An arginine in a loop beside a run of leucines and methionine marks this site on the ferritin-like metal-binding protein YciE from Balneolaceae. The starting design, a 71-residue minibinder, meets the site with its first and third helices. Nothing here has been tested at the bench: every structure and every effect on binding comes from computation.

Target sequence: MEKEKLQDYTTDLYALLKHTQKAVKTQKSSSKVDHTKAVDLLHDIDVALTEQLNEFDGMEDLLNDGTASTIKEKLATVSGSLAGLMDTQREDPVSKMLRDDYTALSMIASGYTMLHTAALGAGEDHLAEFTKSSLTTIAALITETSRVMPHVVASELDVEQIAEAAETNTQECWNPETMMAEA

Starting binder sequence: QTIQELFREFLDLFEEYLEVSDSDGDEYLQYGRDFYDYVFEDNGGDISDDIIDIIQWIVFFLFFYALFFDR

Modelled complex:
């Protein structure tokens, strides 16, 4: 099991985390984000990504410190700030923010799955535990984004009264077992 | 910072990345540079939703190229 693979997977995931954290930080600063559920969601995403980035910063032997990796971090920062800013300029911006966040969080979840697999293969027990714990947090945020989206869209379309039904109906698609009759 | 300034900075960083990493990507960079000129030199910086979508896809593609396709 190559240490270089752990560094590669960690470096790529770190860039995704940085990009997404910067995008969310820019999104949450917009006065257009006034739906209470969206405000809470963006805060939760920002806090979680910031904490995960801080944990990786303490893992110096996993982060590539070369010139190319340093430029990747700057690319992640600028691309995140730009993506967040562009979202704030769109019509009906909050649903598009959440769409973009869902997409980015899903890629992060795959990144944690890849890194967890490599960590198990390398016998890196602490990294395996951290990535599993972090993936649990990311999965919860993805789920929450999908639950909030119908409310944001309903608000943007001025049909708030159907938001609860839309959440229920779309959530059934993700968890078919929730449709089963209770005992 | 403005969308124009951030997009220019991103393209400059991507160029620096290609030089440092000795990566093939000049054609992709040139697409980004050409679109920057189209929006900000040829069309006076008028940024519609369609323009924003295209900038987002360019930035997304170049960023993921730097992350995953460094060969």
């Amino acid at each position: 099991m190559e240490k270089e693979k752990l560094q590669d997977y960690t470096t790529d995931l770190y860039a995704l985390l940085k990009h997404t954290q910067k995008a969310v930080k820019t999104q949450k600063s917009s006065s257009k984000v006034d739906h209470t559920k969206a405000v809470d969601l963006l805060h939760d995403i920002d806090v979680a990504l910031t904490e995960q980035l801080n944990e990786f910063d303490g893992m110096e032997d996993l982060l590539n410190d070369g010139t190319a990796s340093t430029i990747k971090e700057k690319l992640a920062t600028v691309s995140g700030s730009l993506a967040g800013l562009m979202d704030t300029q769109r019509e009906d911006p909050v649903s598009k923010m959440l769409r973009d966040d869902y997409t980015a969080l899903s890629m992060i979840a795959s990144g944690y799955t890849m890194l967890h697999t490599a960590a198990l293969g390398a016998g890196e027990d602490h990294l395996a535990e951290f990535t599993k714990s972090s993936l649990t947090t990311i999965a919860a945020l993805i789920t929450e984004t999908s639950r909030v989206m119908p409310h944001v869209v309903a608000s943007e379309l001025d049909v708030e009264q159907i938001a609860e039904a839309a959440e229920t109906n779309t959530q059934e698609c993700w968890n078919p077992e929730t449709m089963m009759a209770e005992a | 910072q403005t969308i124009q300034e951030l997009f220019r900075e991103f393209l400059d960083l991507f160029e620096e990345y290609l030089e440092v990493s000795d990566s093939d990507g000049d054609e992709y960079l040139q697409y980004g540079r050409d679109f920057y000129d189209y929006v900000f030199e040829d069309n006076g910086g008028d940024i519609s939703d369609d323009i924003i979508d295209i900038i987002q896809w360019i930035v997304f593609f170049l960023f993921f190229y730097a992350l995953f396709f460094d060969r």

All mutations are in the binder. Each variant is built on the reference, the best design so far, and compared with it.

Where does the variant with Thr2 to Ser, Ile51 to Asp, Ala66 to Leu and Leu67 to Arg land relative to the reference?

Result: On par, by prediction, so the reference stays. Arg67 keeps contact with the target's Leu16 and adds Asp12, which also pairs with the binder's Arg71. Position 66 loses its backbone hydrogen bond to the target's Lys72, so gains and losses may cancel.

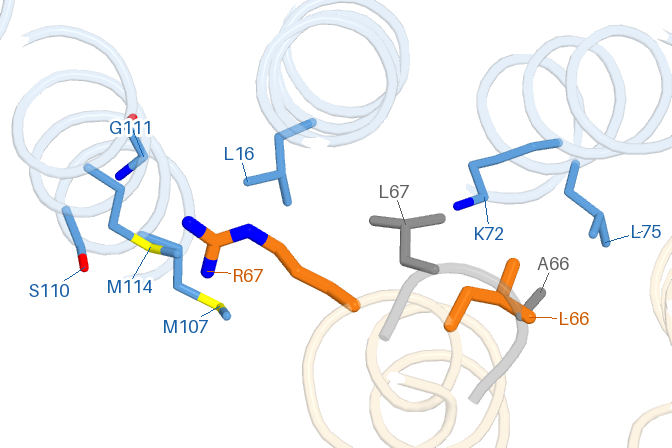
Leu67 to Arg and Ala66 to Leu near the target's Leu16 and Lys72, with old side chains gray, new ones orange and target residues blue. In every panel, a dashed line is a polar contact in that particular model; the text goes by what most predictions agree on, which may be fewer bonds.

Is there any binding benefit from Tyr17 to Trp, Phe63 to Gln, Phe64 to Met and Phe68 to Lys?

Result: No predicted benefit, no harm, and no change of reference. Trp17 still covers the target's Ile71 and Leu75, though not Ala68 or Lys72. Gln63 trades a ring's packing for hydrogen bonds to the target's His19 and Ser79, perhaps an even exchange.

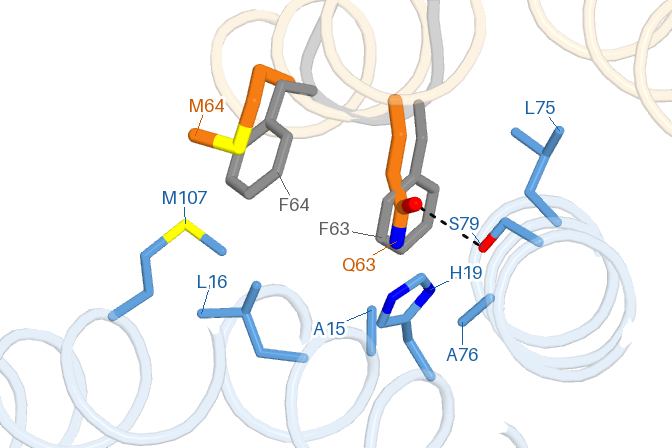
Phe63 to Gln and Phe64 to Met, with the target's His19, Ser79 and Met107.

Plainly, do Ile3 to Tyr and Ile52 to Glu help or harm binding?

Result: They harm predicted binding badly. Tyr3 retains the target's Leu82, Leu85 and Met86, but Glu52 only grazes Met86, Gln89 and Arg90, where isoleucine sat snugly. A carboxylate probably suits that greasy surface poorly, although the tyrosine may share the blame.

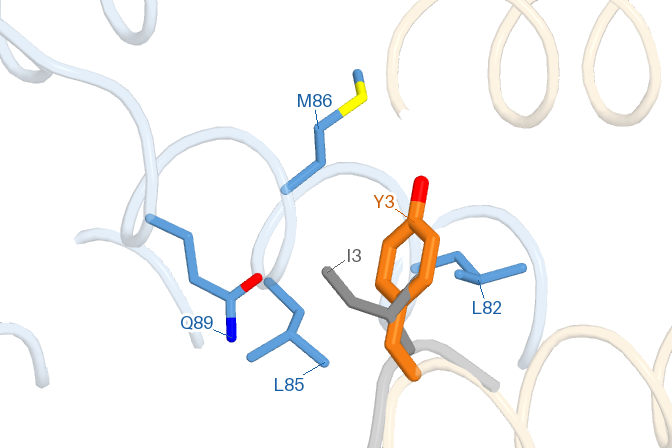
Ile3 to Tyr beside the target's Leu82, Leu85 and Met86.

What do Gln56 to Asp and Trp57 to Ser mean for target engagement?

Result: Stronger predicted engagement, and this variant becomes the reference. Gln56 hydrogen-bonded to the target's Arg90 and Asp100. Asp56 forms a salt bridge with Arg90, which may outweigh having the like-charged Asp100 nearby. Position 57 has no lasting target contact either way, but its contribution cannot be separated.

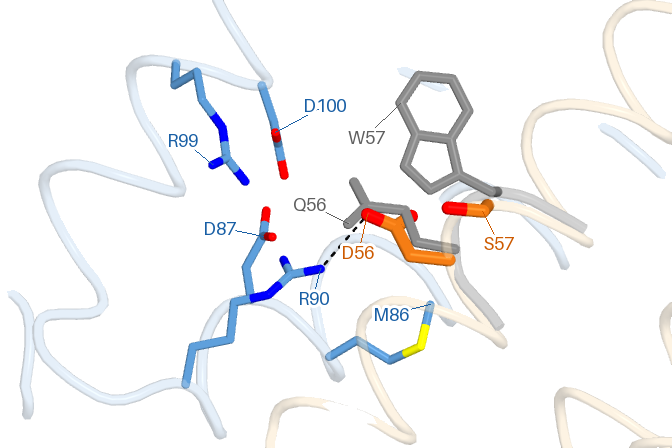
Gln56 to Asp and Trp57 to Ser, with the target's Met86, Arg90 and Asp100.

After Glu9 to Tyr and Phe64 to Tyr, does the binder hold the target more or less avidly?

Result: Less avidly, the model suggests. Tyr9 lies against the target's Val78 as glutamate did, and Tyr64 keeps Met107 while adding Leu16. These contacts do not explain the decline.

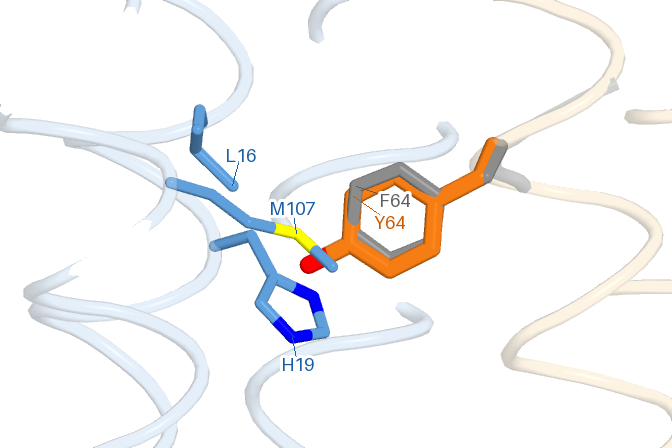
Phe64 to Tyr near the target's Leu16 and Met107.

Where do Glu16 to Val and Leu67 to Tyr place the design against the reference?

Result: Below it in predicted binding. Val16 still meets the target's Ile71, but the binder's Val20 no longer does. Tyr67 gains the target's Ala15 and a hydrogen bond to the Leu16 backbone while giving up Lys72. The lost contacts may matter more than the new ones.

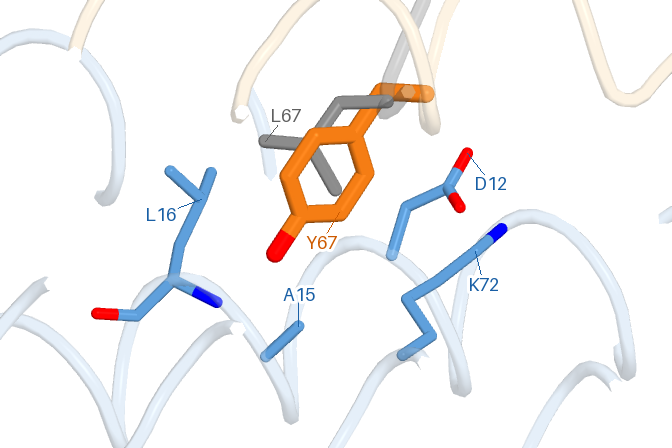
Leu67 to Tyr among the target's Asp12, Ala15, Leu16 and Lys72.

Does binding gain anything from Tyr17 to Glu and Val20 to Leu?

Result: Nothing; the pair is a predicted liability. Tyr17 spanned the target's Ala68, Ile71, Lys72 and Leu75, whereas Glu17 reaches only Lys72. Leu20 keeps Ile71 but leaves Thr67 and Ala68. Both mutations uncover this largely nonpolar patch, a likely cause.

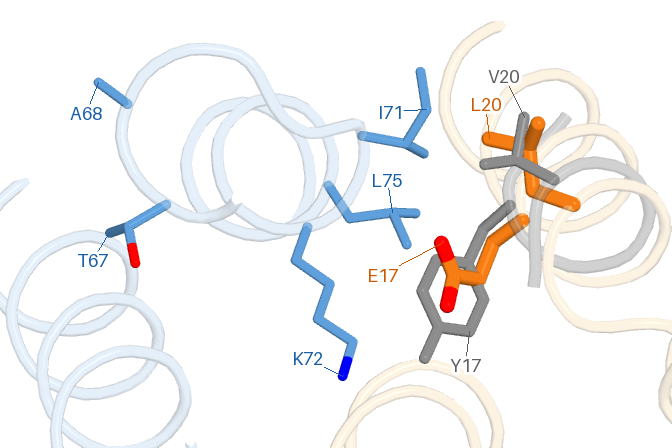
Tyr17 to Glu and Val20 to Leu facing the target's Ala68, Ile71, Lys72 and Leu75.

Do Leu6 to Val and Glu9 to Asp help or hurt?

Result: They hurt predicted binding severely, and the model cannot place the binder reliably. Leu6 rested against the target's Ser81 and Leu82, and Glu9 against Val78. Both replacements are shorter, but without a trustworthy structure, lost reach is only a guess.

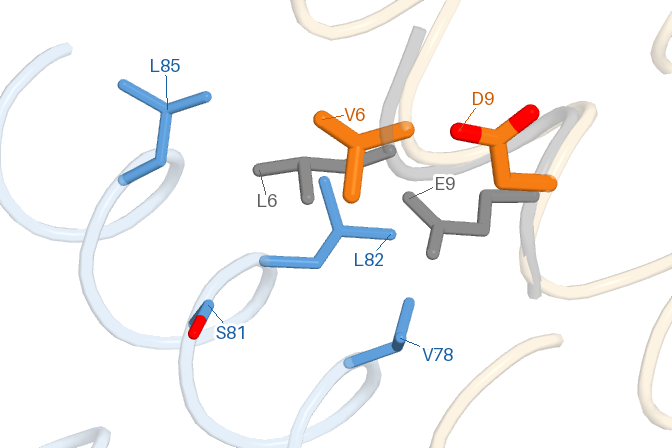
Leu6 to Val and Glu9 to Asp, with the target's Val78, Ser81 and Leu82.

How should Val20 to Gly and Asp56 to Glu affect engagement?

Result: It is expected to weaken. Gly20 has no side chain to cover the target's Thr67, Ala68 and Ile71, and glycine tends to loosen helices. Glu56 keeps the bridge to the target's Arg90, but the longer acid now approaches Asp87 as well as Asp100, possibly adding repulsion.

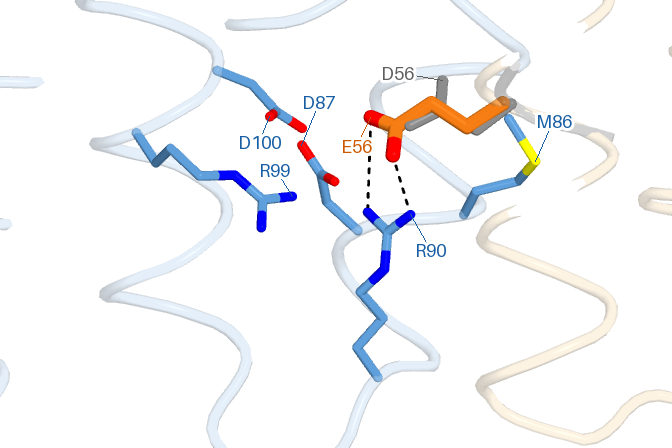
Asp56 to Glu near the target's Asp87, Arg90 and Asp100.

With Phe10 to Trp, Asp53 to Val, Asp70 to Glu and Arg71 to Tyr, is binding more or less avid?

Result: Less avid, as modelled. Trp10 adds the target's Val78 and a hydrogen bond to the Leu75 backbone. However, Val53 cannot pair with the target's Arg90, nor Tyr71 with Asp8 and Asp12, and those missing salt bridges plausibly outweigh the larger ring.

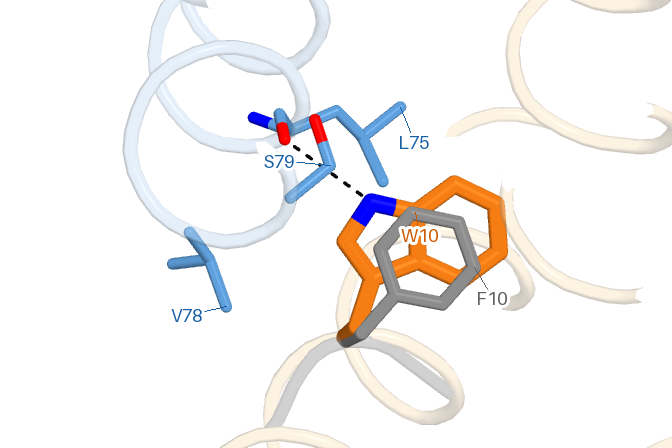
Phe10 to Trp against the target's Leu75, Val78 and Ser79.

Where does the variant with Gln1 to Leu, Ile3 to Leu, Asp53 to Leu and Asp70 to Glu fall?

Result: Far below the reference in predicted binding. Leu3 lets go of the target's Leu85, and Leu53 forfeits the salt bridge to Arg90. The binder's Asp49 also loses its hydrogen bond to the target's Glu91 backbone, so the damage may be cumulative.

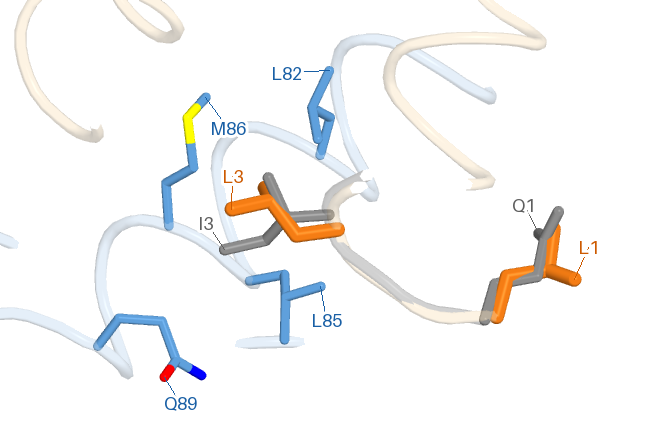
Ile3 to Leu and Gln1 to Leu, with the target's Leu82, Leu85 and Met86.

Is anything gained by Phe10 to Tyr, Phe14 to Tyr, Asp53 to Tyr and Phe64 to Val?

Result: No, they are a large predicted liability. Tyr10 and Tyr14 add contact with the target's Val78 and Leu75, respectively, but Val64 falls short of Met107 and Tyr53 merely brushes Arg90. Losing the acid at 53 is again a suspect, though not an isolated one.

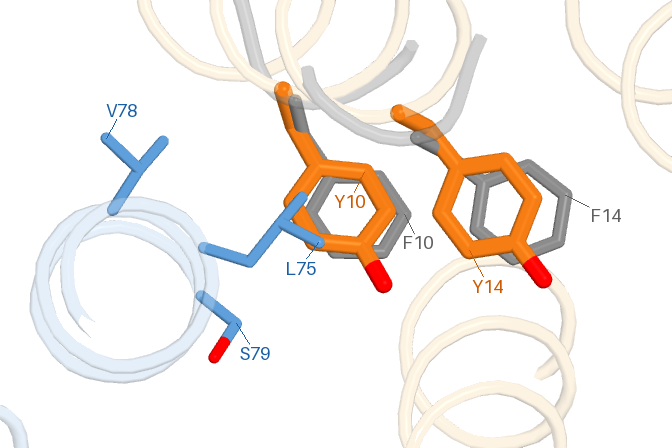
Phe10 to Tyr and Phe14 to Tyr beside the target's Leu75, Val78 and Ser79.

Are Leu6 to Gln, Asp49 to Gln, Ile52 to Glu and Asp53 to Asn helpful or harmful?

Result: Very harmful, by prediction. Gln6 adds hydrogen bonds to the target's Ser81 and the Leu82 backbone. But Gln49 leaves the target's Glu91, Glu52 keeps only Met86, and Asn53 has no charge to offer Arg90. The hold on the target's loop seems to unravel.

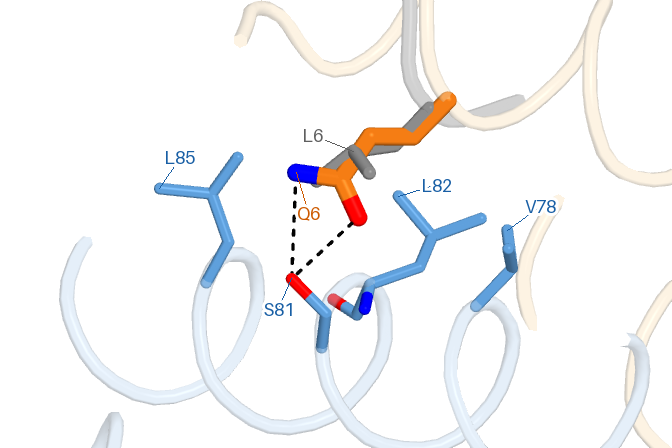
Leu6 to Gln next to the target's Ser81 and Leu82.

What follows for engagement from Val20 to Glu, Ser21 to Thr, Ile52 to Leu and Phe60 to Met?

Result: Stronger predicted engagement, and all four enter the new reference. Glu20 preserves contact with the target's Thr67, Ala68 and Ile71, presumably through its hydrocarbon stem, and Thr21 skims Ala68. Leu52 keeps the target's Met86, Gln89 and Arg90, while Met60 shifts from Met107 to His19. The binder's Asp49 and Leu67 also pick up contacts, with the target's Arg90 and Ala15 respectively. The fit may be closer overall, but no single mutation can be credited.

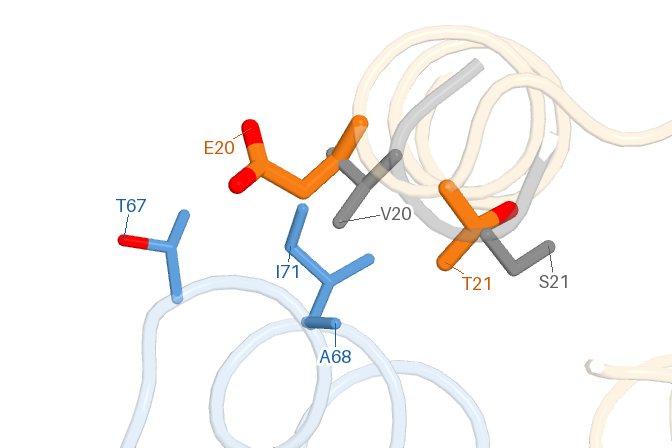
Val20 to Glu and Ser21 to Thr by the target's Thr67, Ala68 and Ile71.

After Leu52 to Asp and Asp56 to Gln, is the target bound more or less avidly?

Result: Much less avidly, the model indicates. Asp52 gains a salt bridge to the target's Arg90 but loses its packing against that residue and Gln89. Gln56 exchanges its own bridge for a hydrogen bond to the target's Asp87, and the binder's Asp49 loses its links to Arg90, Glu91 and Lys96. Where the acid sits appears to matter.

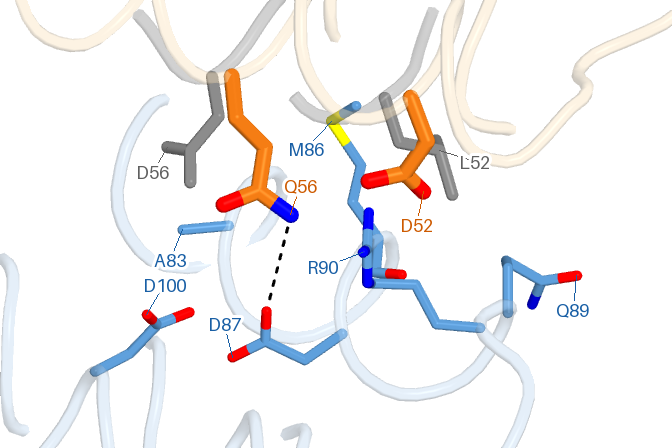
Asp56 to Gln and Leu52 to Asp around the target's Met86, Asp87 and Arg90.

Where do Glu9 to Arg and Thr21 to Val leave the design?

Result: Below the reference, as computed. Arg9 still leans on the target's Val78, and Val21 is as marginal to Ala68 as threonine was. The contacts offer no explanation.

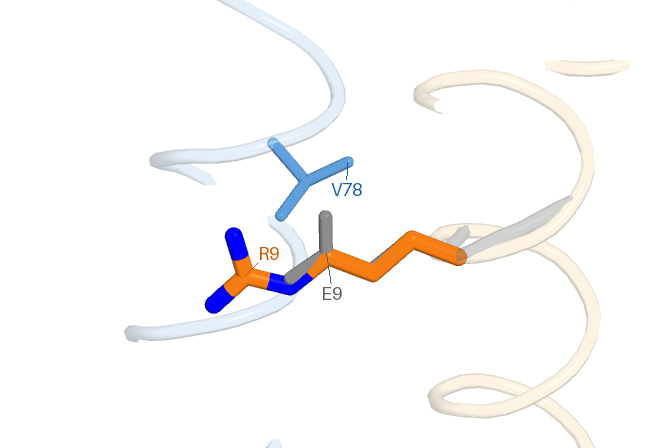
Glu9 to Arg beside the target's Val78.

Is there a benefit in Glu9 to Ala, Phe63 to Arg, Phe64 to Asn and Phe68 to Tyr?

Result: Neither benefit nor harm is predicted, and the reference stands. Ala9 hardly reaches the target's Val78, Asn64 leaves Met107, and Arg63 retains only His19, now with a hydrogen bond. New contacts from Tyr68 to the target's Asp12 and from the binder's Arg71 to Asp8 may compensate.

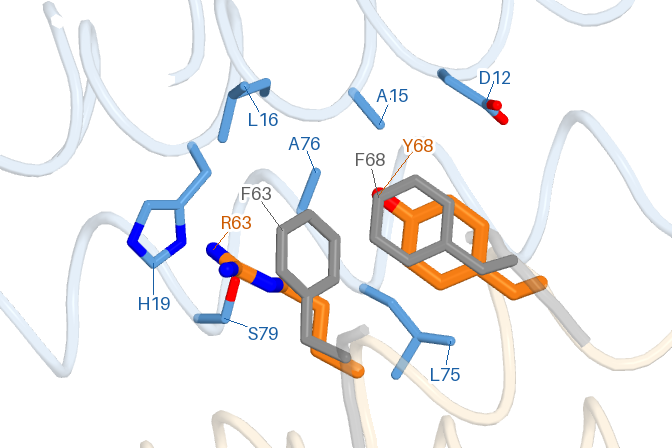
Phe63 to Arg and Phe68 to Tyr, with the target's Asp12, Leu16 and His19.

Do Val59 to Phe and Leu67 to Gln help or harm binding?

Result: They harm predicted binding. Phe59 adds the target's Ala83 and Met86 to Ser79 and Leu82, while Gln67 hydrogen-bonds to the Lys72 backbone but abandons Leu16. Crowding by the ring or the loss of Leu16 could be responsible.

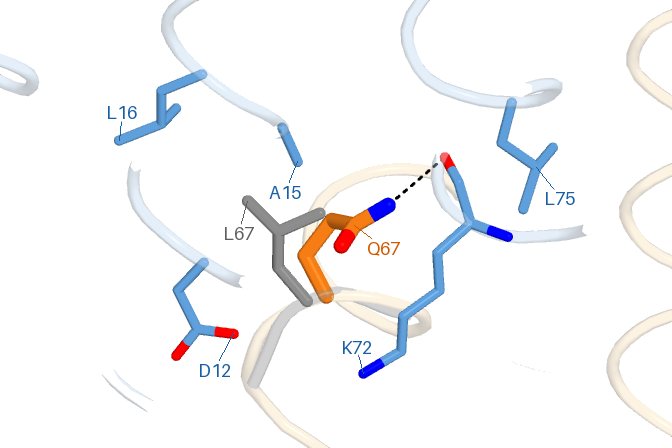
Leu67 to Gln among the target's Ala15, Leu16 and Lys72.

The best design carries Val20 to Glu, Ser21 to Thr, Ile52 to Leu, Gln56 to Asp, Trp57 to Ser and Phe60 to Met. It is predicted to bind far better than the start, with a confidently modelled interface.

Final binder sequence: QTIQELFREFLDLFEEYLEETDSDGDEYLQYGRDFYDYVFEDNGGDISDDILDIIDSIVMFLFFYALFFDR

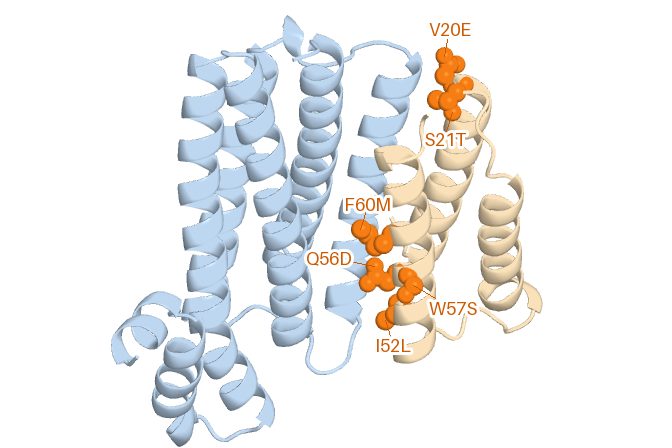
The whole final complex, with the target pale blue, the binder pale orange and side chains that differ from the start as orange spheres.

What does this target want from a binder? Mutations always came in groups, so each preference is an inference. Around the target's Arg90, the predictions favor aspartates at binder positions 53 and 56, Asp49 toward the Glu91 backbone and Lys96, and a nonpolar residue such as leucine at 52. Every variant that put an acid at 52 or removed the one at 53 fared worse.

Along the target's helix from Thr67 to Met86, the predictions favor keeping the binder's nonpolar Ile3, Leu6, Phe10, Leu13, Ile55 and Val59, although 13 and 55 were never varied. They also favor an aromatic ring at 17 and glutamate or valine at 20. Binder positions 63 and 64 tolerate some polar replacements, while at 67 leucine or arginine, both touching the target's Leu16, seem acceptable.

The predictions argue against shortening the binder's Leu6 and Glu9 together, against glycine at 20, and against assuming that a bigger ring or an extra hydrogen bond will repay lost packing or a broken salt bridge.